Client: My target is an RnfH family protein from Undibacterium. The site spans a helical stretch, a short strand and nearby loops.

Target sequence: MDKQFMQRIKIELCYALPNASPVLIPLLVESGTKPQQVMAYLSAPQLNDVQSLLQNHSVWAVFGKKKNADYCLLEGDRLELCRPLIADPMSARRLRAKREHKSGKM

Starting nanobody: QVQLQESGGGLVQAGGSLRLSCAASGSISNLVLMGWYRQAPGKQRELVAHSADDGSTTYADSVKGRFTISRDNAKNTVYLQMNSLKPEDTAVYYCNAIKVDRDGYLSSYWGQGTQVTVSS

Folding the sequences together gives this model.
Amino acid sequence: MDKQFMQRIKIELCYALPNASPVLIPLLVESGTKPQQVMAYLSAPQLNDVQSLLQNHSVWAVFGKKKNADYCLLEGDRLELCRPLIADPMSARRLRAKREHKSGKM
Amino acid sequence: QVQLQESGGGLVQAGGSLRLSCAASGSISNLVLMGWYRQAPGKQRELVAHSADDGSTTYADSVKGRFTISRDNAKNTVYLQMNSLKPEDTAVYYCNAIKVDRDGYLSSYWGQGTQVTVSS
């Protein structure tokens, strides 16, 4: 039986809503899939979770290392949607104040 | 910041067609994904279609074969051609864009929504 070029890779998407436990979603995606294209594989509730996180600046990471939007996912990758690293105390204060004012939680 | 301007919504009879447009303006470099979501009263907002900057497209199962998304990257505009409309397509349709900056940070932007009403 011939193996065809219907190439799929196994990845794991990880995110956490503010004040919630991390969500781990195993996914089977087409080879060559980029991080933002993973959104097409999500259920409506999962997609809405991801969209809520994208309301503030977020970044894709794989095993804790930031990845550019043109990165192609690899078999076994753990894709993470992360808040940006805040290296400036004033920036951290402004972001925190915005979330507290909107009564949402990070 | 990205502003999204939607147009083309309205009232149409079942079996009819509508074409939605969404033009992006502002800081519009690197819009890696543009698309349409919809929300009917009492329901969760759901994906209708995505168009990526590489030309790939994705559709919700409920609209496949009836709706066509297209994207003009030079104008940063996305279109949704909606054919064979059904009453269950009645919803507010939202344009969405995902921007990536050169440091890899992502932000999601939304239009104000346009009402589509399909009468039986």

How do they meet?

Consultant: The binder's framework faces target L47 and Q51, while CDR3 runs along the target's S58 to W60 strand. Numbering is sequential along each chain, not by an antibody scheme. All structures and effects on binding here are computed, not measured.

Client: What does L to T at position 106 of the binder do?

Consultant: Predicted affinity increases, and this mutant becomes the parent sequence. In CDR3, leucine lay against target S58, V59 and W60. Threonine keeps the backbone hydrogen bond to S58 and touches L54 and W60, while binder S108 gains a backbone bond to target Q55. A smaller, beta-branched residue may suit this strand pairing.

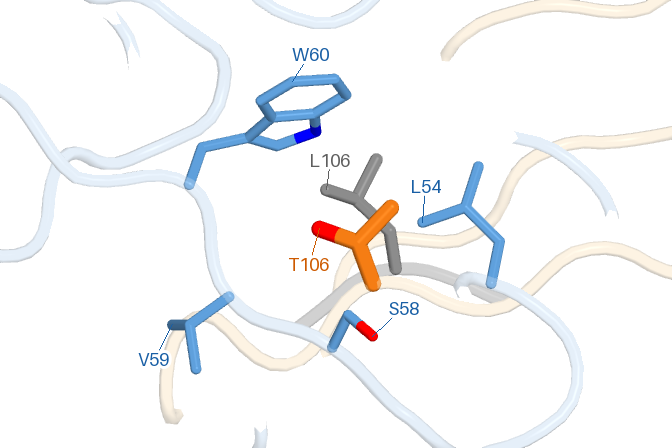
L to T at position 106, with the old side chain gray, the new one orange, and target L54, S58, V59 and W60 blue. These views use one predicted model apiece and draw its polar contacts as dashes; the discussion ignores those that don't recur across predictions.

Client: And N to H at position 96?

Consultant: The modelled interface deteriorates sharply. Asparagine, at the base of CDR3, hydrogen-bonded to target Q51. Histidine bonds to the backbone of target A40 instead, with the binder sitting differently.

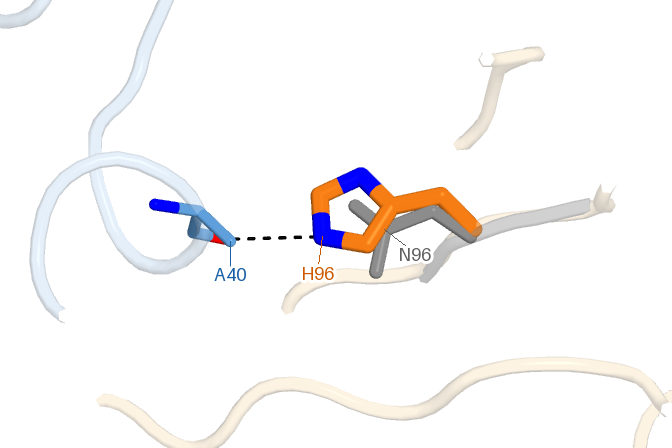
N to H at position 96 near target A40, with the old binder overlaid on the new pose.

Client: What about L to K at position 33, in CDR1?

Consultant: That is predicted to be harmful. Leucine rested against target Q36, whereas lysine bonds to the target backbone at A40 and L42 in an altered pose. New hydrogen bonds need not compensate for a disturbed fit.

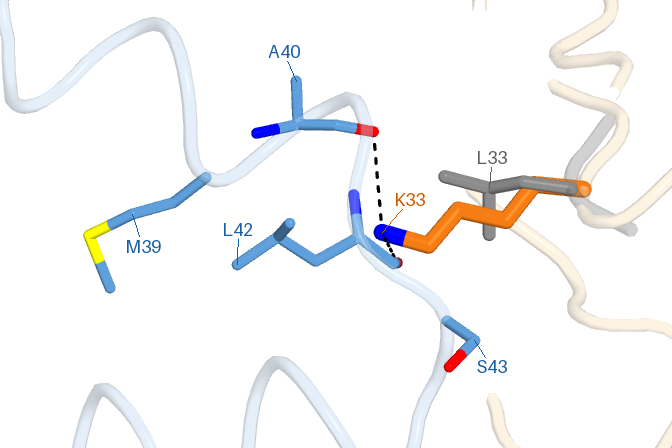
L to K at position 33 near target A40 and L42, with the old binder overlaid on the new pose.

Client: I to S at position 98?

Consultant: Predicted affinity decreases greatly. This CDR3 isoleucine contacted target M39, and with serine the binder cannot be placed reliably. A small polar group probably cannot replace that hydrophobic contact.

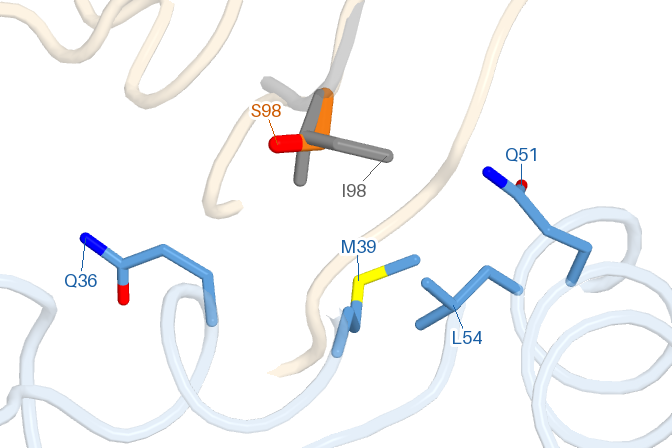
I to S at position 98, superimposed on the earlier pose near target M39 and L54.

Client: S to R at position 108?

Consultant: It is predicted to be very harmful. In CDR3, serine hydrogen-bonded to target Q51 and made backbone bonds with L54 and Q55. Arginine yields no dependable arrangement, perhaps because it is too bulky to lie so close to the helix.

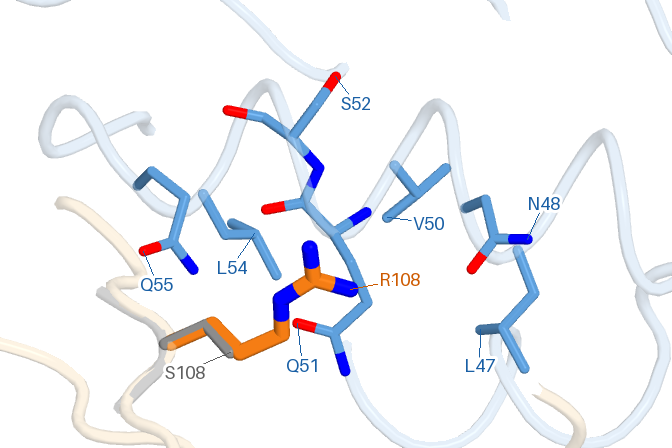
S to R at position 108, superimposed on the earlier pose near target Q51, L54 and Q55.

Client: Next door, S to Q at position 107?

Consultant: Predicted affinity is essentially unchanged. Glutamine retains serine's hydrogen bond to target H57, leans on that residue and reaches the Q55 backbone. The additions bring no evident benefit, so serine stays.

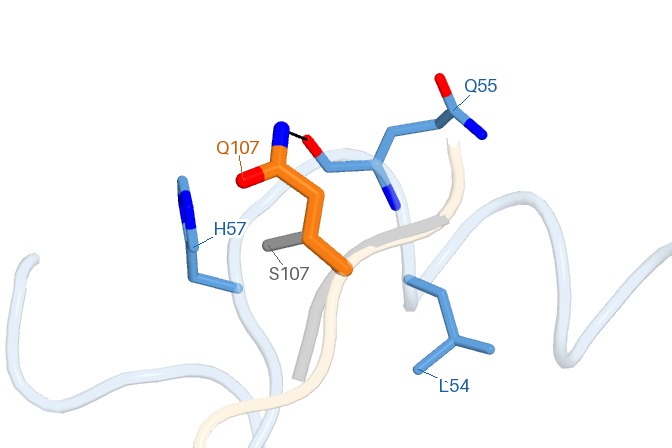
S to Q at position 107, with target L54, Q55 and H57.

Client: How does S to A at position 108 fare?

Consultant: The modelled interface deteriorates. Alanine keeps the packing and backbone bond with target L54 but loses the bonds to Q51 and Q55. Binder D54 also loses its bond to target Q37. Small size alone seems insufficient here, and the hydroxyl probably matters.

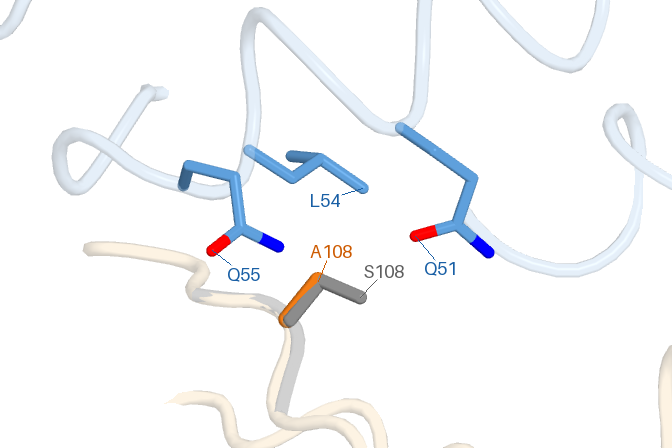
S to A at position 108, with target Q51, L54 and Q55.

Client: And N to A at position 96?

Consultant: Predicted affinity decreases steeply. Alanine cannot make asparagine's side-chain bond to target Q51, and no trustworthy pose emerges. Together with the histidine mutant, this suggests a need for asparagine's particular reach and polarity.

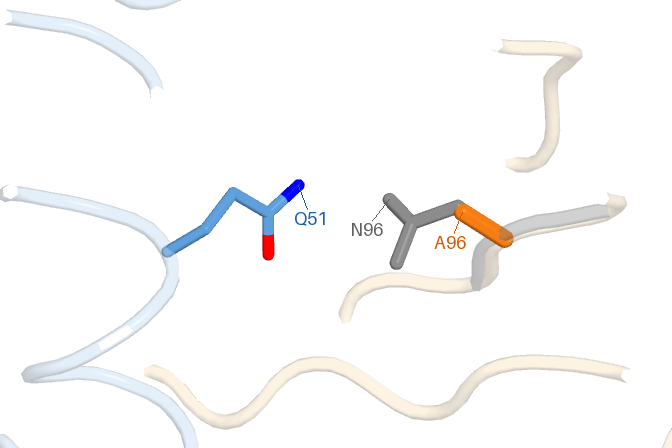
N to A at position 96, superimposed on the earlier pose near target Q51.

Client: Y to H at position 105, in CDR3?

Consultant: This mutation is predicted to be harmless, without a gain. The smaller ring lies against target V59 and P84, as tyrosine did.

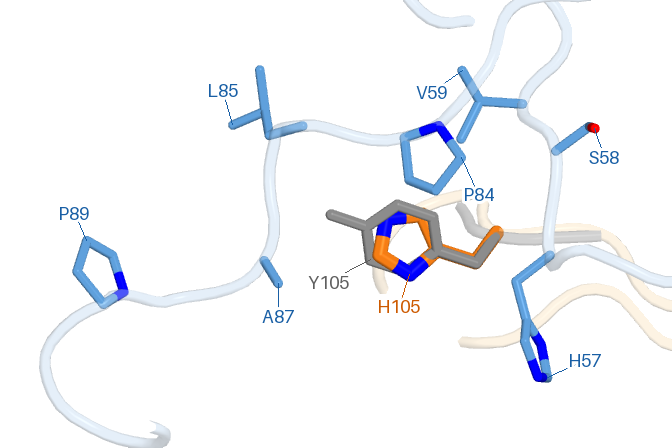
Y to H at position 105, with target H57, V59 and P84.

Client: D to S at position 103?

Consultant: The modelled interface holds steady. Both residues link CDR3 to target K66 by a backbone hydrogen bond, which may explain why the side chain matters little in this parent sequence.

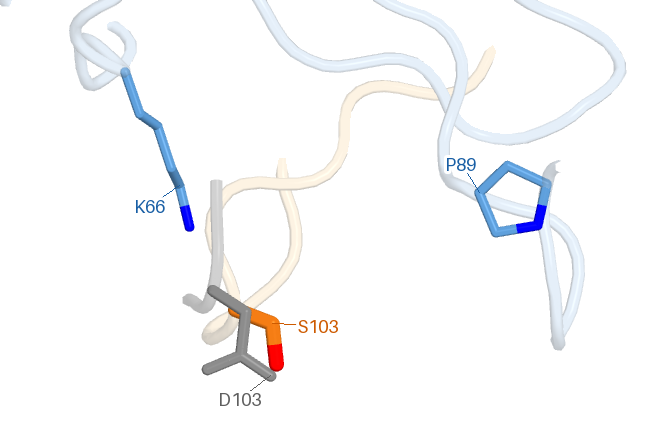
D to S at position 103, with target K66 and P89.

Client: R to F at position 102?

Consultant: Predicted affinity hardly moves. This CDR3 arginine had no consistent partner, and phenylalanine only grazes target N68, so little is lost or gained.

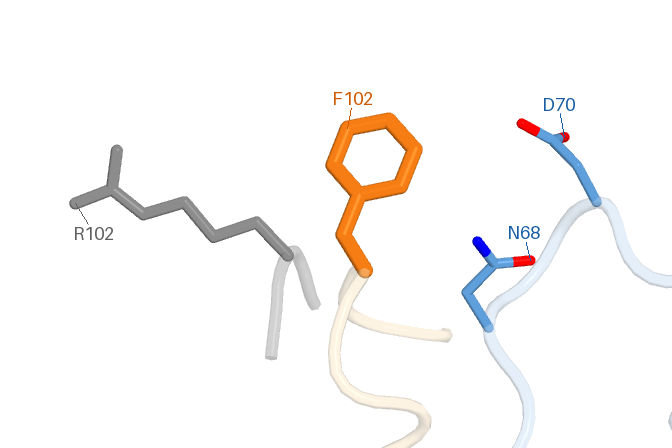
R to F at position 102 near target N68 and D70, with the old binder overlaid on the new pose.

Client: What of Y to F at position 105?

Consultant: It is predicted to be neutral. Phenylalanine preserves the contacts with target V59 and P84 and adds H57, so tyrosine's hydroxyl looks dispensable.

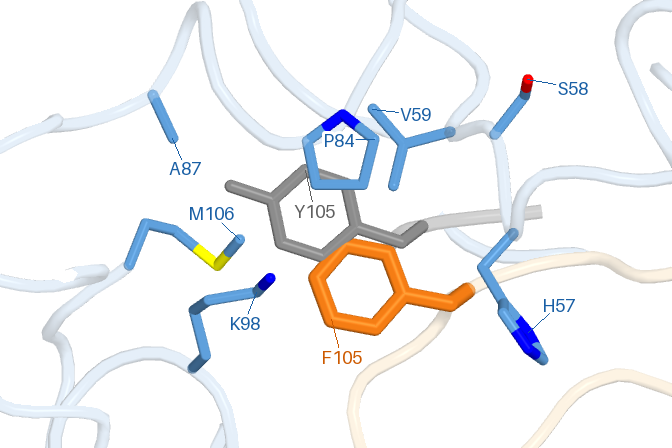
Y to F at position 105, with target H57, V59 and P84.

Client: S to A at position 107?

Consultant: The modelled interface fares about the same. Alanine trades the hydrogen bond to target H57 for simple contact, suggesting that bond is optional. The parent sequence still carries only the T106 mutation.

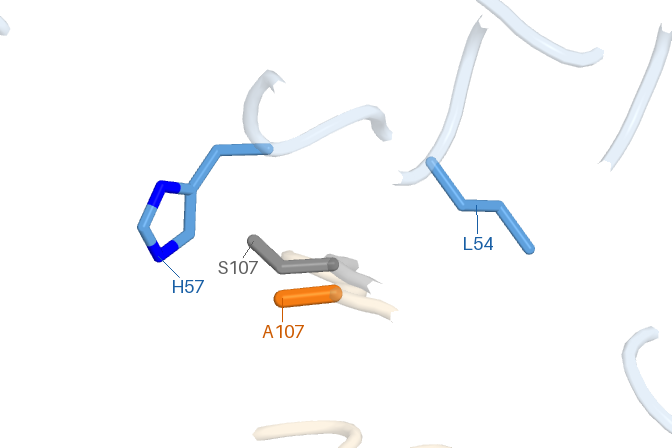
S to A at position 107, with target L54 and H57.

Client: Y to T at position 105?

Consultant: The modelled interface improves, and T105 joins the parent sequence. Threonine touches target H57 in place of V59 and P84. Elsewhere, binder D103 gains a salt bridge to target K66, binder R102 a backbone bond with target A69, and binder V100 contact with target Q36. CDR2 gives up hydrogen bonds to target Q37 and a contact with A40. Removing the ring, which histidine and phenylalanine both retained, may let CDR3 settle differently.

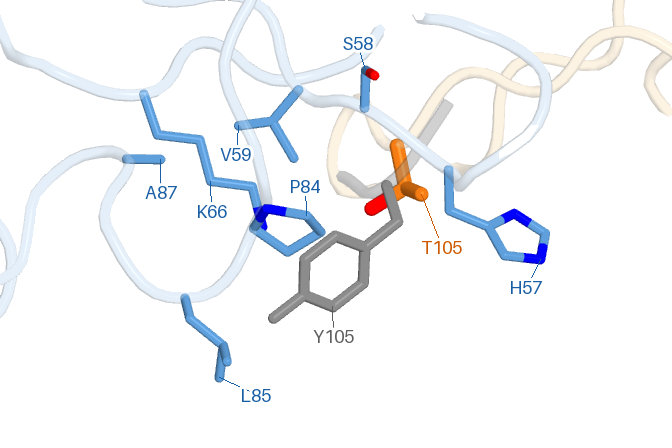
Y to T at position 105, with target H57, V59, K66 and P84.

Client: S to P at position 107?

Consultant: That is predicted to be severely harmful. Serine bonded to target H57, while the proline mutant has no credible placement. Since alanine and glutamine were tolerated earlier, the likely problem is proline constraining the backbone between binder T106 and S108, both of which pair with the target's backbone.

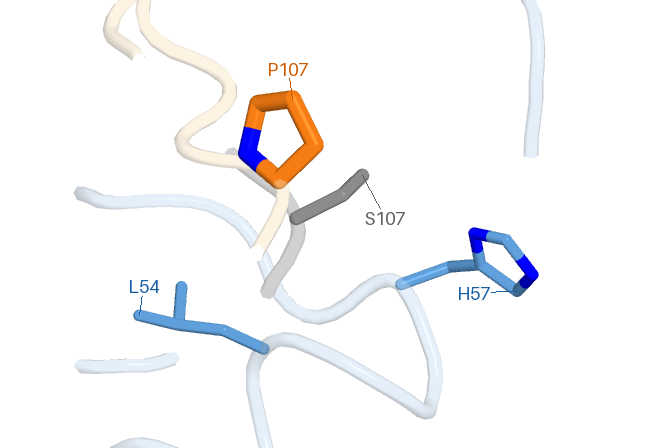
S to P at position 107, with target L54 and H57.

Client: What happens with T to L at position 106, restoring the original residue?

Consultant: Predicted affinity decreases markedly. In this parent sequence, threonine hydrogen-bonds to target W60. Leucine touches more of the target strand and keeps the S58 backbone bond, but the W60 bond disappears, as does binder D103's salt bridge to target K66. Its bulk may unsettle the loop.

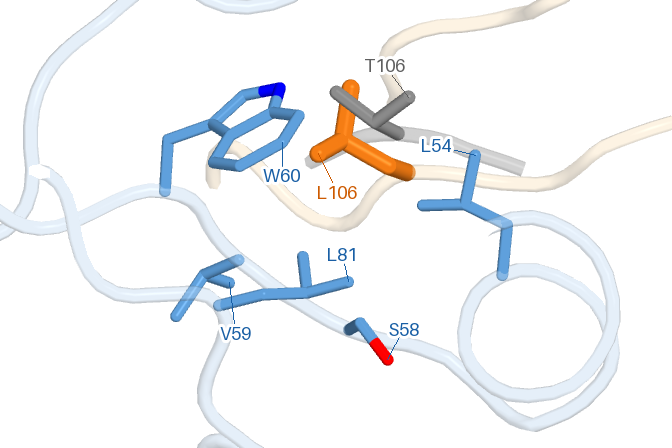
T to L at position 106, with target L54, S58, V59 and W60.

Client: G to V at position 104?

Consultant: It is predicted to be harmless but no better, so glycine stays. Glycine skimmed the target's strand and nearby loop, whereas valine rests on K66 and N68. Contacts appear outside CDR3, including a salt bridge from binder D54 to target K34, while binder V100, R102 and D103 lose those gained with T105. The changes may cancel out.

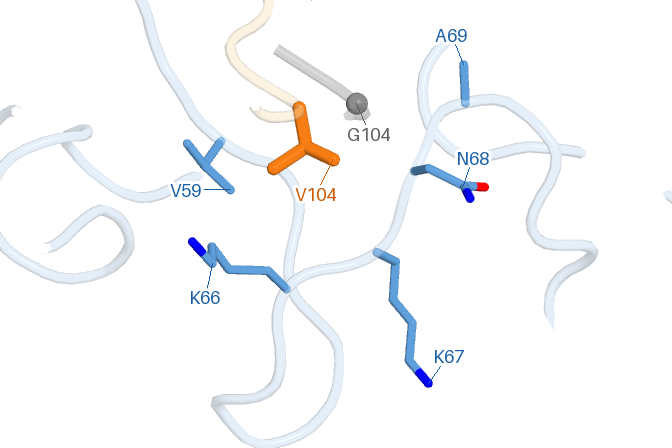
G to V at position 104, with target V59, K66, N68 and A69.

Client: I to F at position 98?

Consultant: The modelled interface deteriorates badly. Phenylalanine keeps isoleucine's contact with target M39 and adds Q51 and L54, but binder Y37 no longer rests against Q51. The ring may crowd that area. Given the serine result, this position seems to need a medium-sized hydrophobic residue.

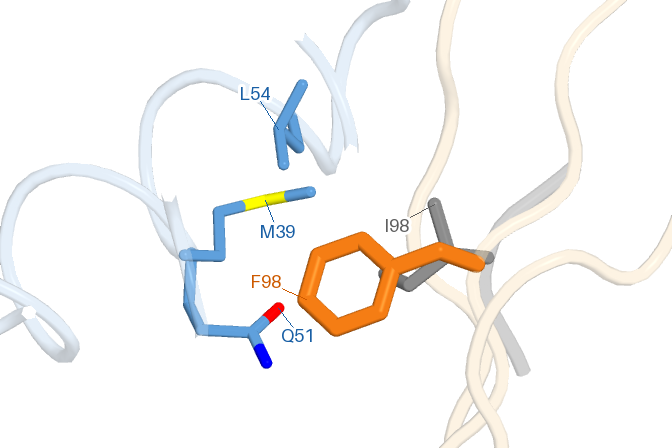
I to F at position 98, with target M39, Q51 and L54.

Client: D to S at position 54, in CDR2?

Consultant: This mutation is predicted to be helpful and is kept. Aspartate only brushed target Q37, and serine has no lasting contact. Binder V32 now meets Q37, while binder L47 parts from target L47. These contacts do not clearly explain the gain.

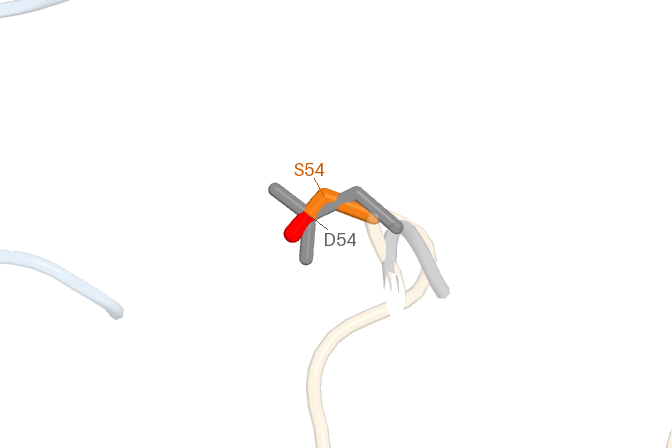
D to S at position 54, with the old binder overlaid on the new pose and no target residue close enough to draw.

Client: Which design comes out best overall?

Consultant: The one carrying S54, T105 and T106. Its predicted affinity is far above the starting nanobody's, and its interface is modelled with confidence.

Its sequence: QVQLQESGGGLVQAGGSLRLSCAASGSISNLVLMGWYRQAPGKQRELVAHSADSGSTTYADSVKGRFTISRDNAKNTVYLQMNSLKPEDTAVYYCNAIKVDRDGTTSSYWGQGTQVTVSS

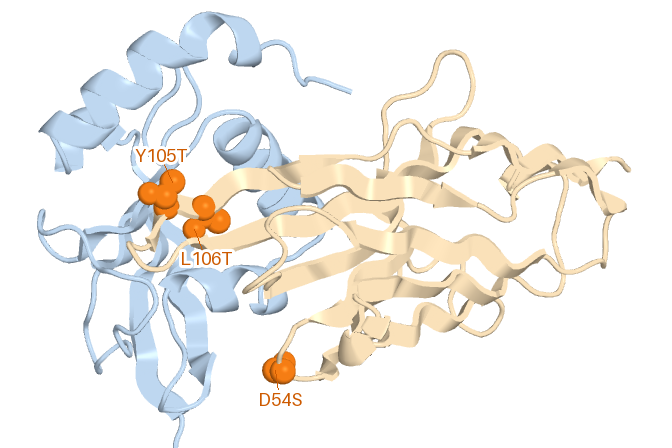
The whole final complex, with the target pale blue, the binder pale orange and the mutated side chains as orange spheres.

Client: So what does this target want from a binder?

Consultant: The predictions favor surrounding target Q51 with hydrogen bonds from binder Y37, N96 and S108, with W110 packed alongside, although Y37 and W110 are not varied here. They favor asparagine at 96, a small hydroxyl side chain at 108 and a medium hydrophobic one at 98, against target M39 and L54.

Along the target strand, they prefer threonine at binder positions 105 and 106, in a loop that pairs with target S58, bonds to W60 and forms a salt bridge with K66. Serine is preferred to aspartate at binder position 54, for unclear reasons. Positions 102, 103, 104 and 107 tolerate some change, though the result at 103 predates its salt bridge.

The predictions argue against proline at 107, lysine at 33, leucine at 106, and both the bulkier and the smaller replacements tried at 96, 98 and 108. Extra contacts alone do not reliably improve the modelled interface.